The target is the acyl-coenzyme A thioesterase PaaI-like protein from Sphingobium.

Target sequence: MTIPADTGAMIADETTGWTLWDHGGSGEWPEQWPAVAWRPITQERIVCTLLPPAHAGNRLGYLHGGFLASYAETCLGLFSEAQPDGCGTVTVSLHLDYPAPARVGLALTGEAELLRETGRMQFVRLDLRQEGALVLTASGVLRKVPRASADKG

Starting minibinder sequence: SQAEEIERYFAEAYRNIMELQGADLSPAERHELNSLAAQVAVLAEADDYDYIEERIREIIARLREMLQ

Backbone model:
């Protein structure tokens, strides 16, 4: 395994049907995260999951809201980034609510939905859960950008 | 029960992953750890307890080796 990637490597696991999105060694913001695993349900719905890195939690083991926001944004970008010929994206807006606390030591699983796509824009939502409890809900608007000019969202 | 046993396996896997996250790993080892952590997260979404138990035990064995 050797490939440096500009936005992380996508590694499909044929036995489980999940794809691992690994930013390790990229020098990018999520490089210290475990890989984000994702799987399509439909063209407009994706499941994603991540075991949060320990440093994303405070001393009491609760995840920082900023980490949760970063993970949510990363997941919402998958509708474009996961396409074989997809574009990068830039976040235009992201609205978040934190209904319950989230913990280090539990998988953080999201179901994302592409609500509408225009020529340049994607309207998306995401719920994140731990053990069935809703810990974050998000809605967002992303602008698709050519990969040569994409600055990462 | 099997469910309780699986919970203990997940707890061990997470503890080992957290300890390794703080260790001085090579880039290749860090990549493997990130992959194992992702596999643990995927297993938490599965619903076949026999499959989960088999896979989580394999991952724990590898994590224990990395801790040595």
């Amino acid at each position: 395994m050797t490939i440096p990637a500009d936005t992380g490597a996508m590694i499909a696991d044929e036995t489980t049907g999940w794809t691992l999105w690994d930013h390790g060694g990229s020098g990018e913001w999520p490089e210290q995260w475990p890989a984000v695993a994702w799987r399509p349900i439909t063209q407009e719905r994706i499941v994603c999951t991540l075991l949060p890195p320990a440093h994303a939690g405070n001393r009491l083991g609760y995840l920082h809201g900023g980490f949760l926001a970063s993970y949510a944004e990363t997941c919402l970008g998958l509708f474009s980034e996961a396409q074989p010929d997809g574009c990068g994206t830039v976040t235009v807006s992201l609205h978040l609510d934190y209904p319950a606390p989230a913990r280090v030591g539990l998988a953080l699983t999201g179901e994302a939905e592409l609500l509408r796509e225009t020529g340049r824009m994607q309207f998306v939502r995401l719920d994140l859960r731990q053990e069935g409890a809703l810990v974050l809900t998000a809605s967002g608007v992303l602008r698709k950008v050519p990969r040569a000019s994409a600055d990462k969202g | 029960s099997q469910a309780e046993e699986i919970e203990r396996y997940f707890a061990e896997a997470y503890r080992n992953i957290m300890e390794l996250q703080g260790a001085d790993l090579s880039p290749a080892e860090r990549h493997e750890l990130n992959s194992l952590a992702a596999q643990v997260a995927v297993l938490a979404e599965a619903d076949d307890y026999d499959y989960i138990e088999e896979r989580i035990r394999e991952i724990i064995a590898r994590l224990r080796e990395m801790l040595q």

All structures and outcomes below are model predictions, not measurements, and real binding may differ.

Trial 1 introduced H31->R and A38->M into the starting binder, which served as the first parent (the best design so far). Both lay in helix 2, where H31 hydrogen-bonded to target D22 and A38 rested against target L20 and A35. The pair was disfavored by the calculation and was dropped. The variant could not be placed reliably on the target. Methionine may have been too long for the space at position 38, although arginine could also have disturbed the bond to D22.

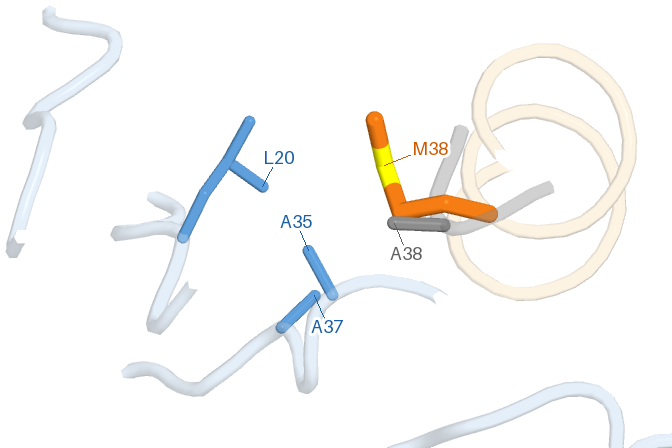
A38->M near target L20, A35 and A37, with the old side chain in gray, the new one in orange and target residues in blue. Here and below, any dashes link polar atoms that lie close in one sampled model; the text follows the consensus of the predictions, so the two can differ.

Trial 2 combined A38->K with E45->D. A38 sat against target L20 and A35, while E45, further along helix 2, contacted target W18 and hydrogen-bonded to T109. Predicted affinity was much lower, and the parent was kept. No dependable binding mode emerged. Lysine would bring bulk and charge to a nonpolar patch, and aspartate, one methylene shorter than glutamate, might fall short of its partners.

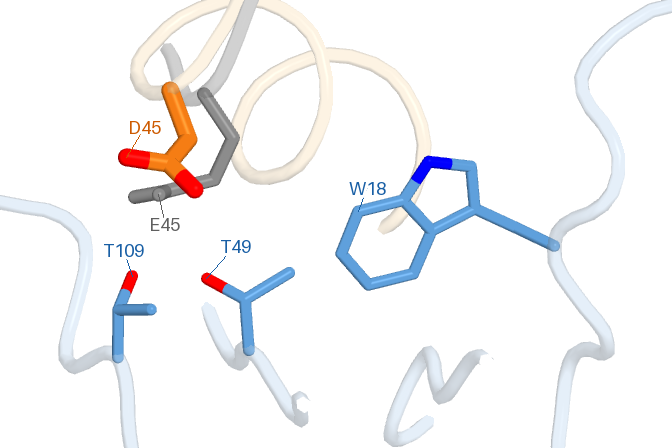
E45->D, superimposed on the parent's pose, with target W18, T49 and T109.

Trial 3 tested I17->Y in helix 1 and A37->R in helix 2. Both original residues touched target L51, and the alanine also met P34. The mutations were predicted to be highly damaging and were discarded. The position of the binder became uncertain, perhaps because larger, more polar side chains could not fit around the target leucine.

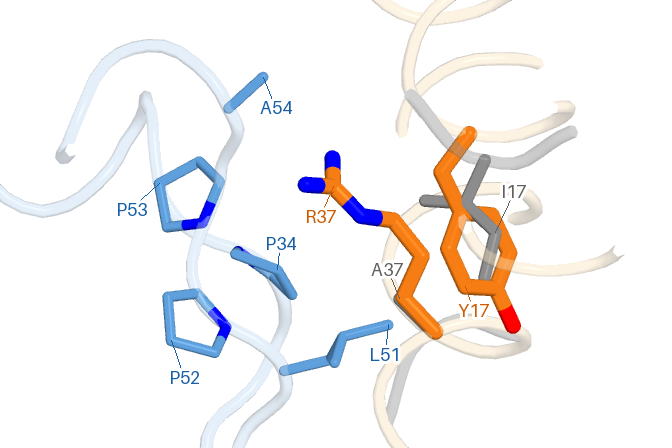
A37->R and I17->Y with target P34, L51, P52, P53 and A54.

Trial 4 made Y14->L, Q21->E and A41->K. In helix 1, Y14 lay against target L51 and G105, and Q21 contacted P53 and hydrogen-bonded to the A54 backbone. In helix 2, A41 faced target T49 and L50. The calculation strongly disfavored this set, leaving the parent unchanged. No reliable complex was obtained. Burying lysine against the target strand would probably be costly, but the loss of the aromatic ring or of the glutamine amide could also have contributed.

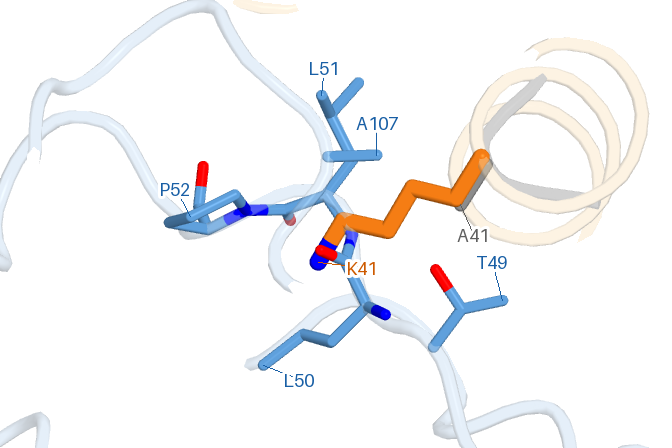
A41->K, superimposed on the parent's pose, with target T49, L50, L51, P52 and A107.

In trial 5, Q21->N alone shortened the side chain that reached target P53 and the backbone of A54. This was predicted to destabilize the complex severely and was not retained. The model could no longer settle on a bound arrangement. Because asparagine keeps the amide, the result suggested that the length of glutamine was needed to deliver that group to the target backbone.

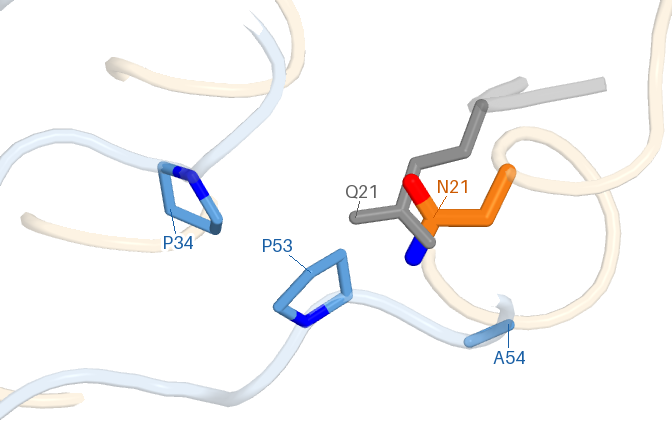
Q21->N with target P34, P53 and A54.

Trial 6 comprised Y14->M, M18->Y and A38->G. In the parent, Y14 touched target L51 and G105, M18 in helix 1 touched V104, and A38 touched L20 and A35. Predicted affinity was higher, and the variant became the parent. M14 preserved the contacts of the tyrosine it replaced. Y18 lay against target A54, V104 and G105 and hydrogen-bonded to the backbones of P52 and G105, while G38 only grazed the target. Elsewhere, binder N34 gained a hydrogen bond to target D22, E45 reached T49, and binder A37 lost contact with L51. Y18 seemed the likeliest source of the gain, since tyrosine can both cover nonpolar surface and bond to exposed backbone, but it was not tested alone.

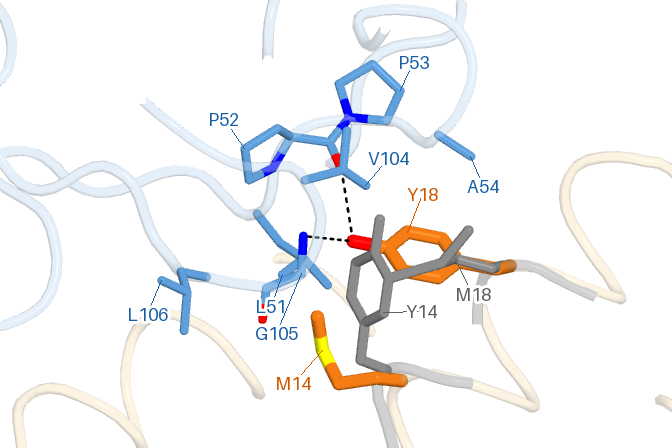
M18->Y and Y14->M with target L51, P52, P53, A54, V104, G105 and L106.

Trial 7 paired A37->K with G38->D in helix 2. The alanine contacted target P34, and the glycine lay just within reach of target L20, P34, A35 and A37. The outcome was predicted to be very damaging, so the parent stood. The variant had no well-defined placement. This stretch of helix probably approached the target too closely for charged groups, which would have to shed water without an obvious partner.

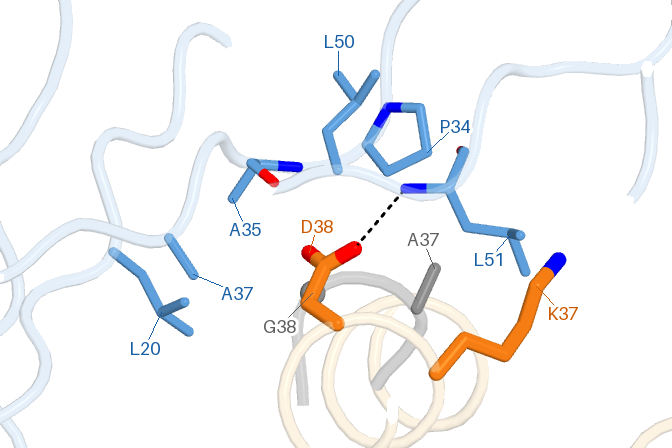
G38->D and A37->K with target L20, P34, A35, A37, L50 and L51.

Trial 8 introduced Y18->L, Q39->Y and E45->A. Y18 bonded to the target backbone at P52 and G105 and touched A54, V104 and G105. Q39 in helix 2 skimmed target L20, and E45 contacted W18, T49 and T109, with a hydrogen bond to the last. Predicted affinity fell sharply, and none of the mutations was kept. L18 retained contact only with target A54, and A45 made no consistent contact. Y39 did settle against L20, but this apparently could not offset the packing and hydrogen bonds lost at the other positions.

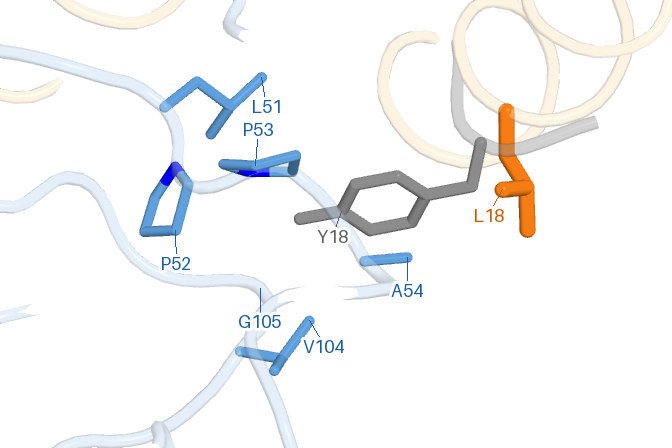
Y18->L with target L51, P52, P53, A54, V104 and G105.

Trial 9 combined Y18->L with A37->K, replacing the tyrosine bonded to target P52 and G105 and the alanine beside target P34. The pair was heavily disfavored by the calculation and was set aside. No trustworthy docked structure resulted. Leucine has no hydroxyl to bond with the backbone, and lysine may have crowded the proline. Each had already appeared in a disfavored combination, so their effects could not be separated.

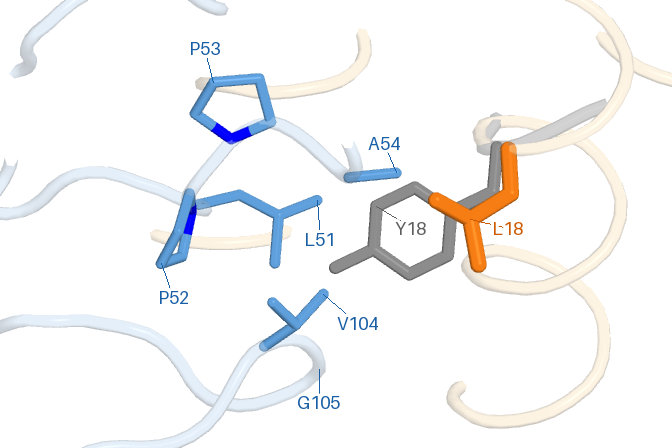
Y18->L, superimposed on the parent's pose, with target L51, P52, P53, A54, V104 and G105.

Trial 10 tested A41->V and A46->V. A41 contacted target T49 and L50, whereas A46, in the loop after helix 2, had no persistent partner. The mutations were predicted to stabilize the complex, and both were carried forward. V41 extended its contacts to target L51, and V46 reached T16. Binder Y18 also met L51, and N34 exchanged its bond to target D22 for one to the Q32 backbone while packing against W33. E45 lost its contact with T49 and its bond to T109. Modest nonpolar additions probably filled spare room well enough to outweigh these losses, though the share of each valine was unknown.

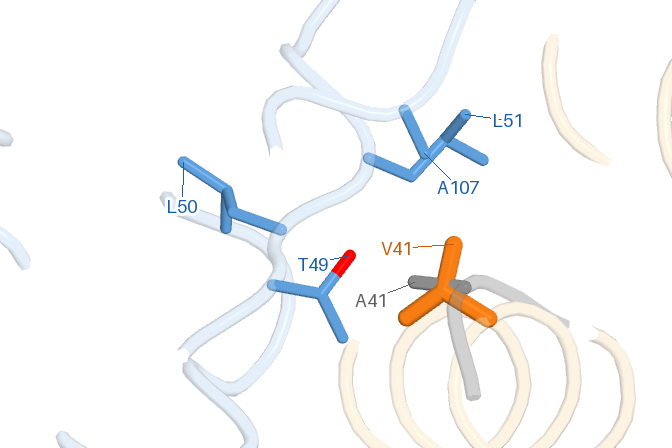
A41->V with target T49, L50, L51 and A107.

Trial 11 made N34->H in helix 2. The asparagine hydrogen-bonded to the backbones of target Q32 and W33 and lay against W33 and P34, while its own backbone bonded to that of target A35. The mutation was predicted to be tolerated, with no clear gain, and the parent kept N34. Histidine bonded to the E31 and W33 backbones, contacted Q32, W33 and P34, and preserved the link to A35. Either polar side chain thus appeared able to satisfy this target loop.

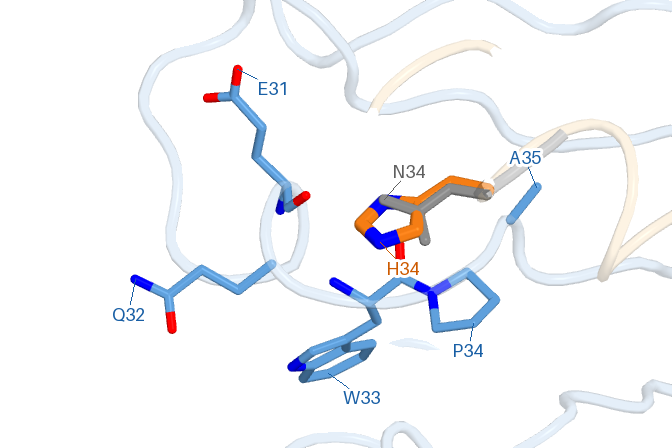
N34->H with target E31, Q32, W33, P34 and A35.

In trial 12, E45->Q was combined with Y51->R. E45 rested on target W18, and Y51 in helix 3 covered target T15 and T16. Predicted affinity was lower, and the parent was retained. Q45 still touched W18, whereas R51 gave up the packing on the threonines for a hydrogen bond to the T15 backbone. The aromatic surface was probably worth more than this bond, although removing the charge at position 45 may also have mattered.

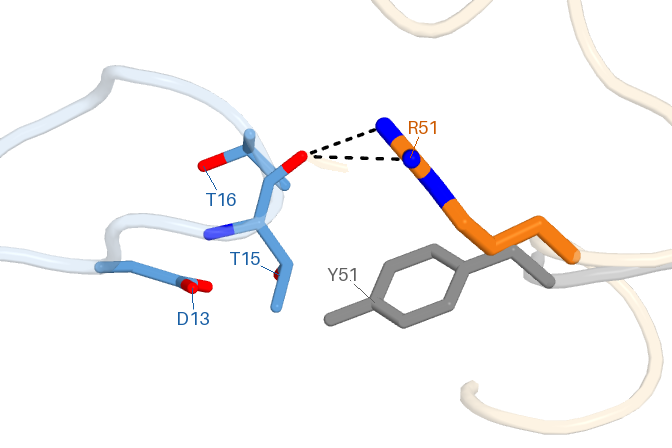
Y51->R with target D13, T15 and T16.

Trial 13 altered helix 2 through A37->W, Q39->S and V42->I. Binder A37 touched target P34, Q39 brushed L20, and V42 lay against T16 and W18. The set was predicted to destabilize the complex greatly and was abandoned. Where the binder sat could not be established. A clash from the large indole at position 37 was a plausible cause, but the other mutations could not be excluded.

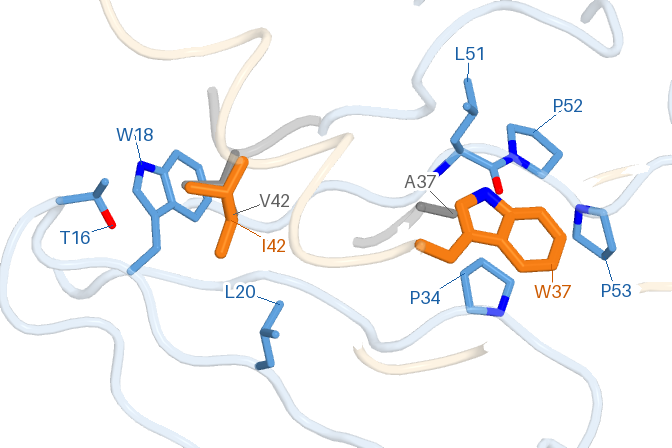
A37->W and V42->I with target T16, W18, L20, P34, L51, P52 and P53.

Trial 14 paired A37->M, beside target P34, with V42->G, at the valine contacting target T16 and W18. The calculation disfavored the variant by a wide margin, and it was not pursued. M37 touched both P34 and L51, and binder Q21 gained packing against target A54, but G42 was left with only marginal contact with target W18 and A37. Glycine probably left a gap over the tryptophan and may have weakened the helix. A cost from the larger residue at position 37 also remained possible.

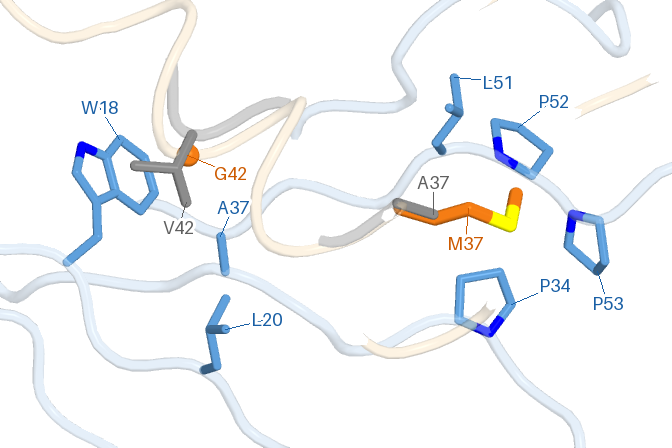
A37->M and V42->G with target W18, L20, P34, A37, L51, P52 and P53.

Trial 15 made the single mutation S35->I in helix 2, where serine had only slight contact with target L20 and D22. It was predicted to be advantageous and was adopted into the parent. I35 packed against D22. Although aspartate is charged, its methylene and backbone offer surface to pack on, and the larger side chain probably improved the fit at this edge of the interface.

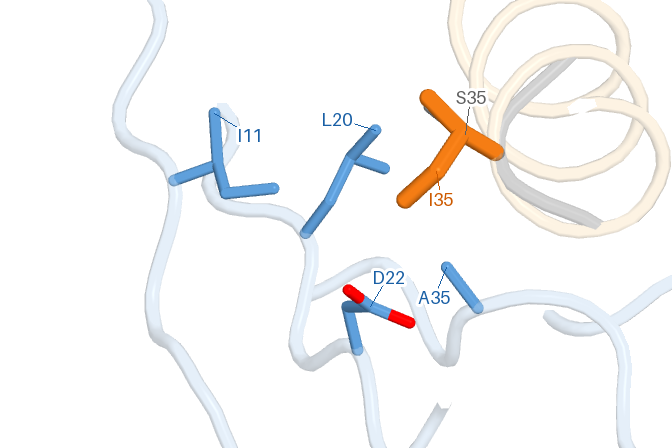
S35->I with target I11, L20, D22 and A35.

Trial 16 tested R30->H at a binder residue that scarcely reached target Q32. Predicted affinity was essentially unchanged, and R30 was kept. H30 made no lasting contact with the target, consistent with a peripheral position that contributed little with either side chain.

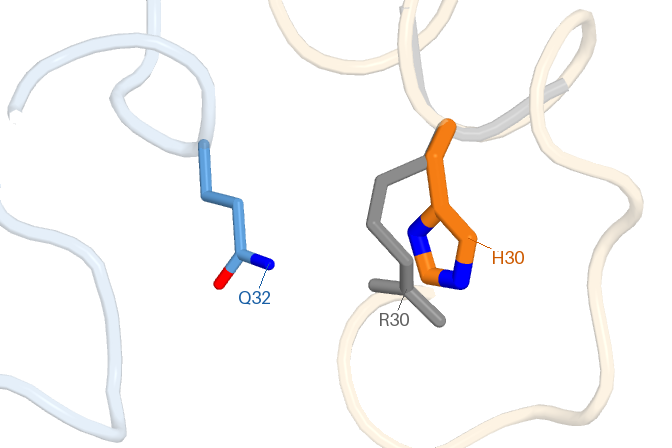
R30->H with target Q32.

The best design overall came from trial 15 and carried Y14->M, M18->Y, S35->I, A38->G, A41->V and A46->V. It was strongly favored over the starting binder by the calculation, and its interface was modelled with confidence.

Final minibinder sequence: SQAEEIERYFAEAMRNIYELQGADLSPAERHELNILAGQVVVLAEVDDYDYIEERIREIIARLREMLQ

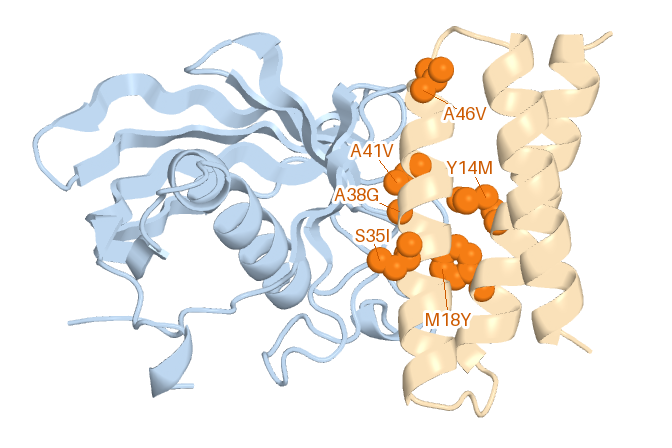
The final complex, with the target in pale blue, the binder in pale orange and side chains that differ from the start as orange spheres.

Overall, the predictions favored close nonpolar packing combined with hydrogen bonds to exposed target backbone. Binder M14, I17, Y18 and V41 gathered around target L51, with V41 also covering T49 and L50. Tyrosine suited position 18, where it bonded to target P52 and G105, and position 21 needed the reach of glutamine, presumably to bond with A54. In helix 2, H31 and I35 engaged target D22, and either asparagine or histidine at position 34 served the loop around target W33. Binder V42, E45, V46 and Y51 covered the patch formed by target T15, T16 and W18, where keeping side-chain bulk appeared important.

The calculations argued for small residues at binder positions 37 and 38, since every variant that enlarged them beyond alanine was disfavored, although always in company with another mutation. Other changes to avoid, on similarly combined evidence, were lysine at position 41, leucine at 18, glycine at 42, shorter side chains at 45 and arginine at 51. Apart from the tyrosine at position 18, the additions in favored designs were moderate-sized nonpolar side chains, most notably at positions 35, 41 and 46, where a small residue had apparently left room to fill.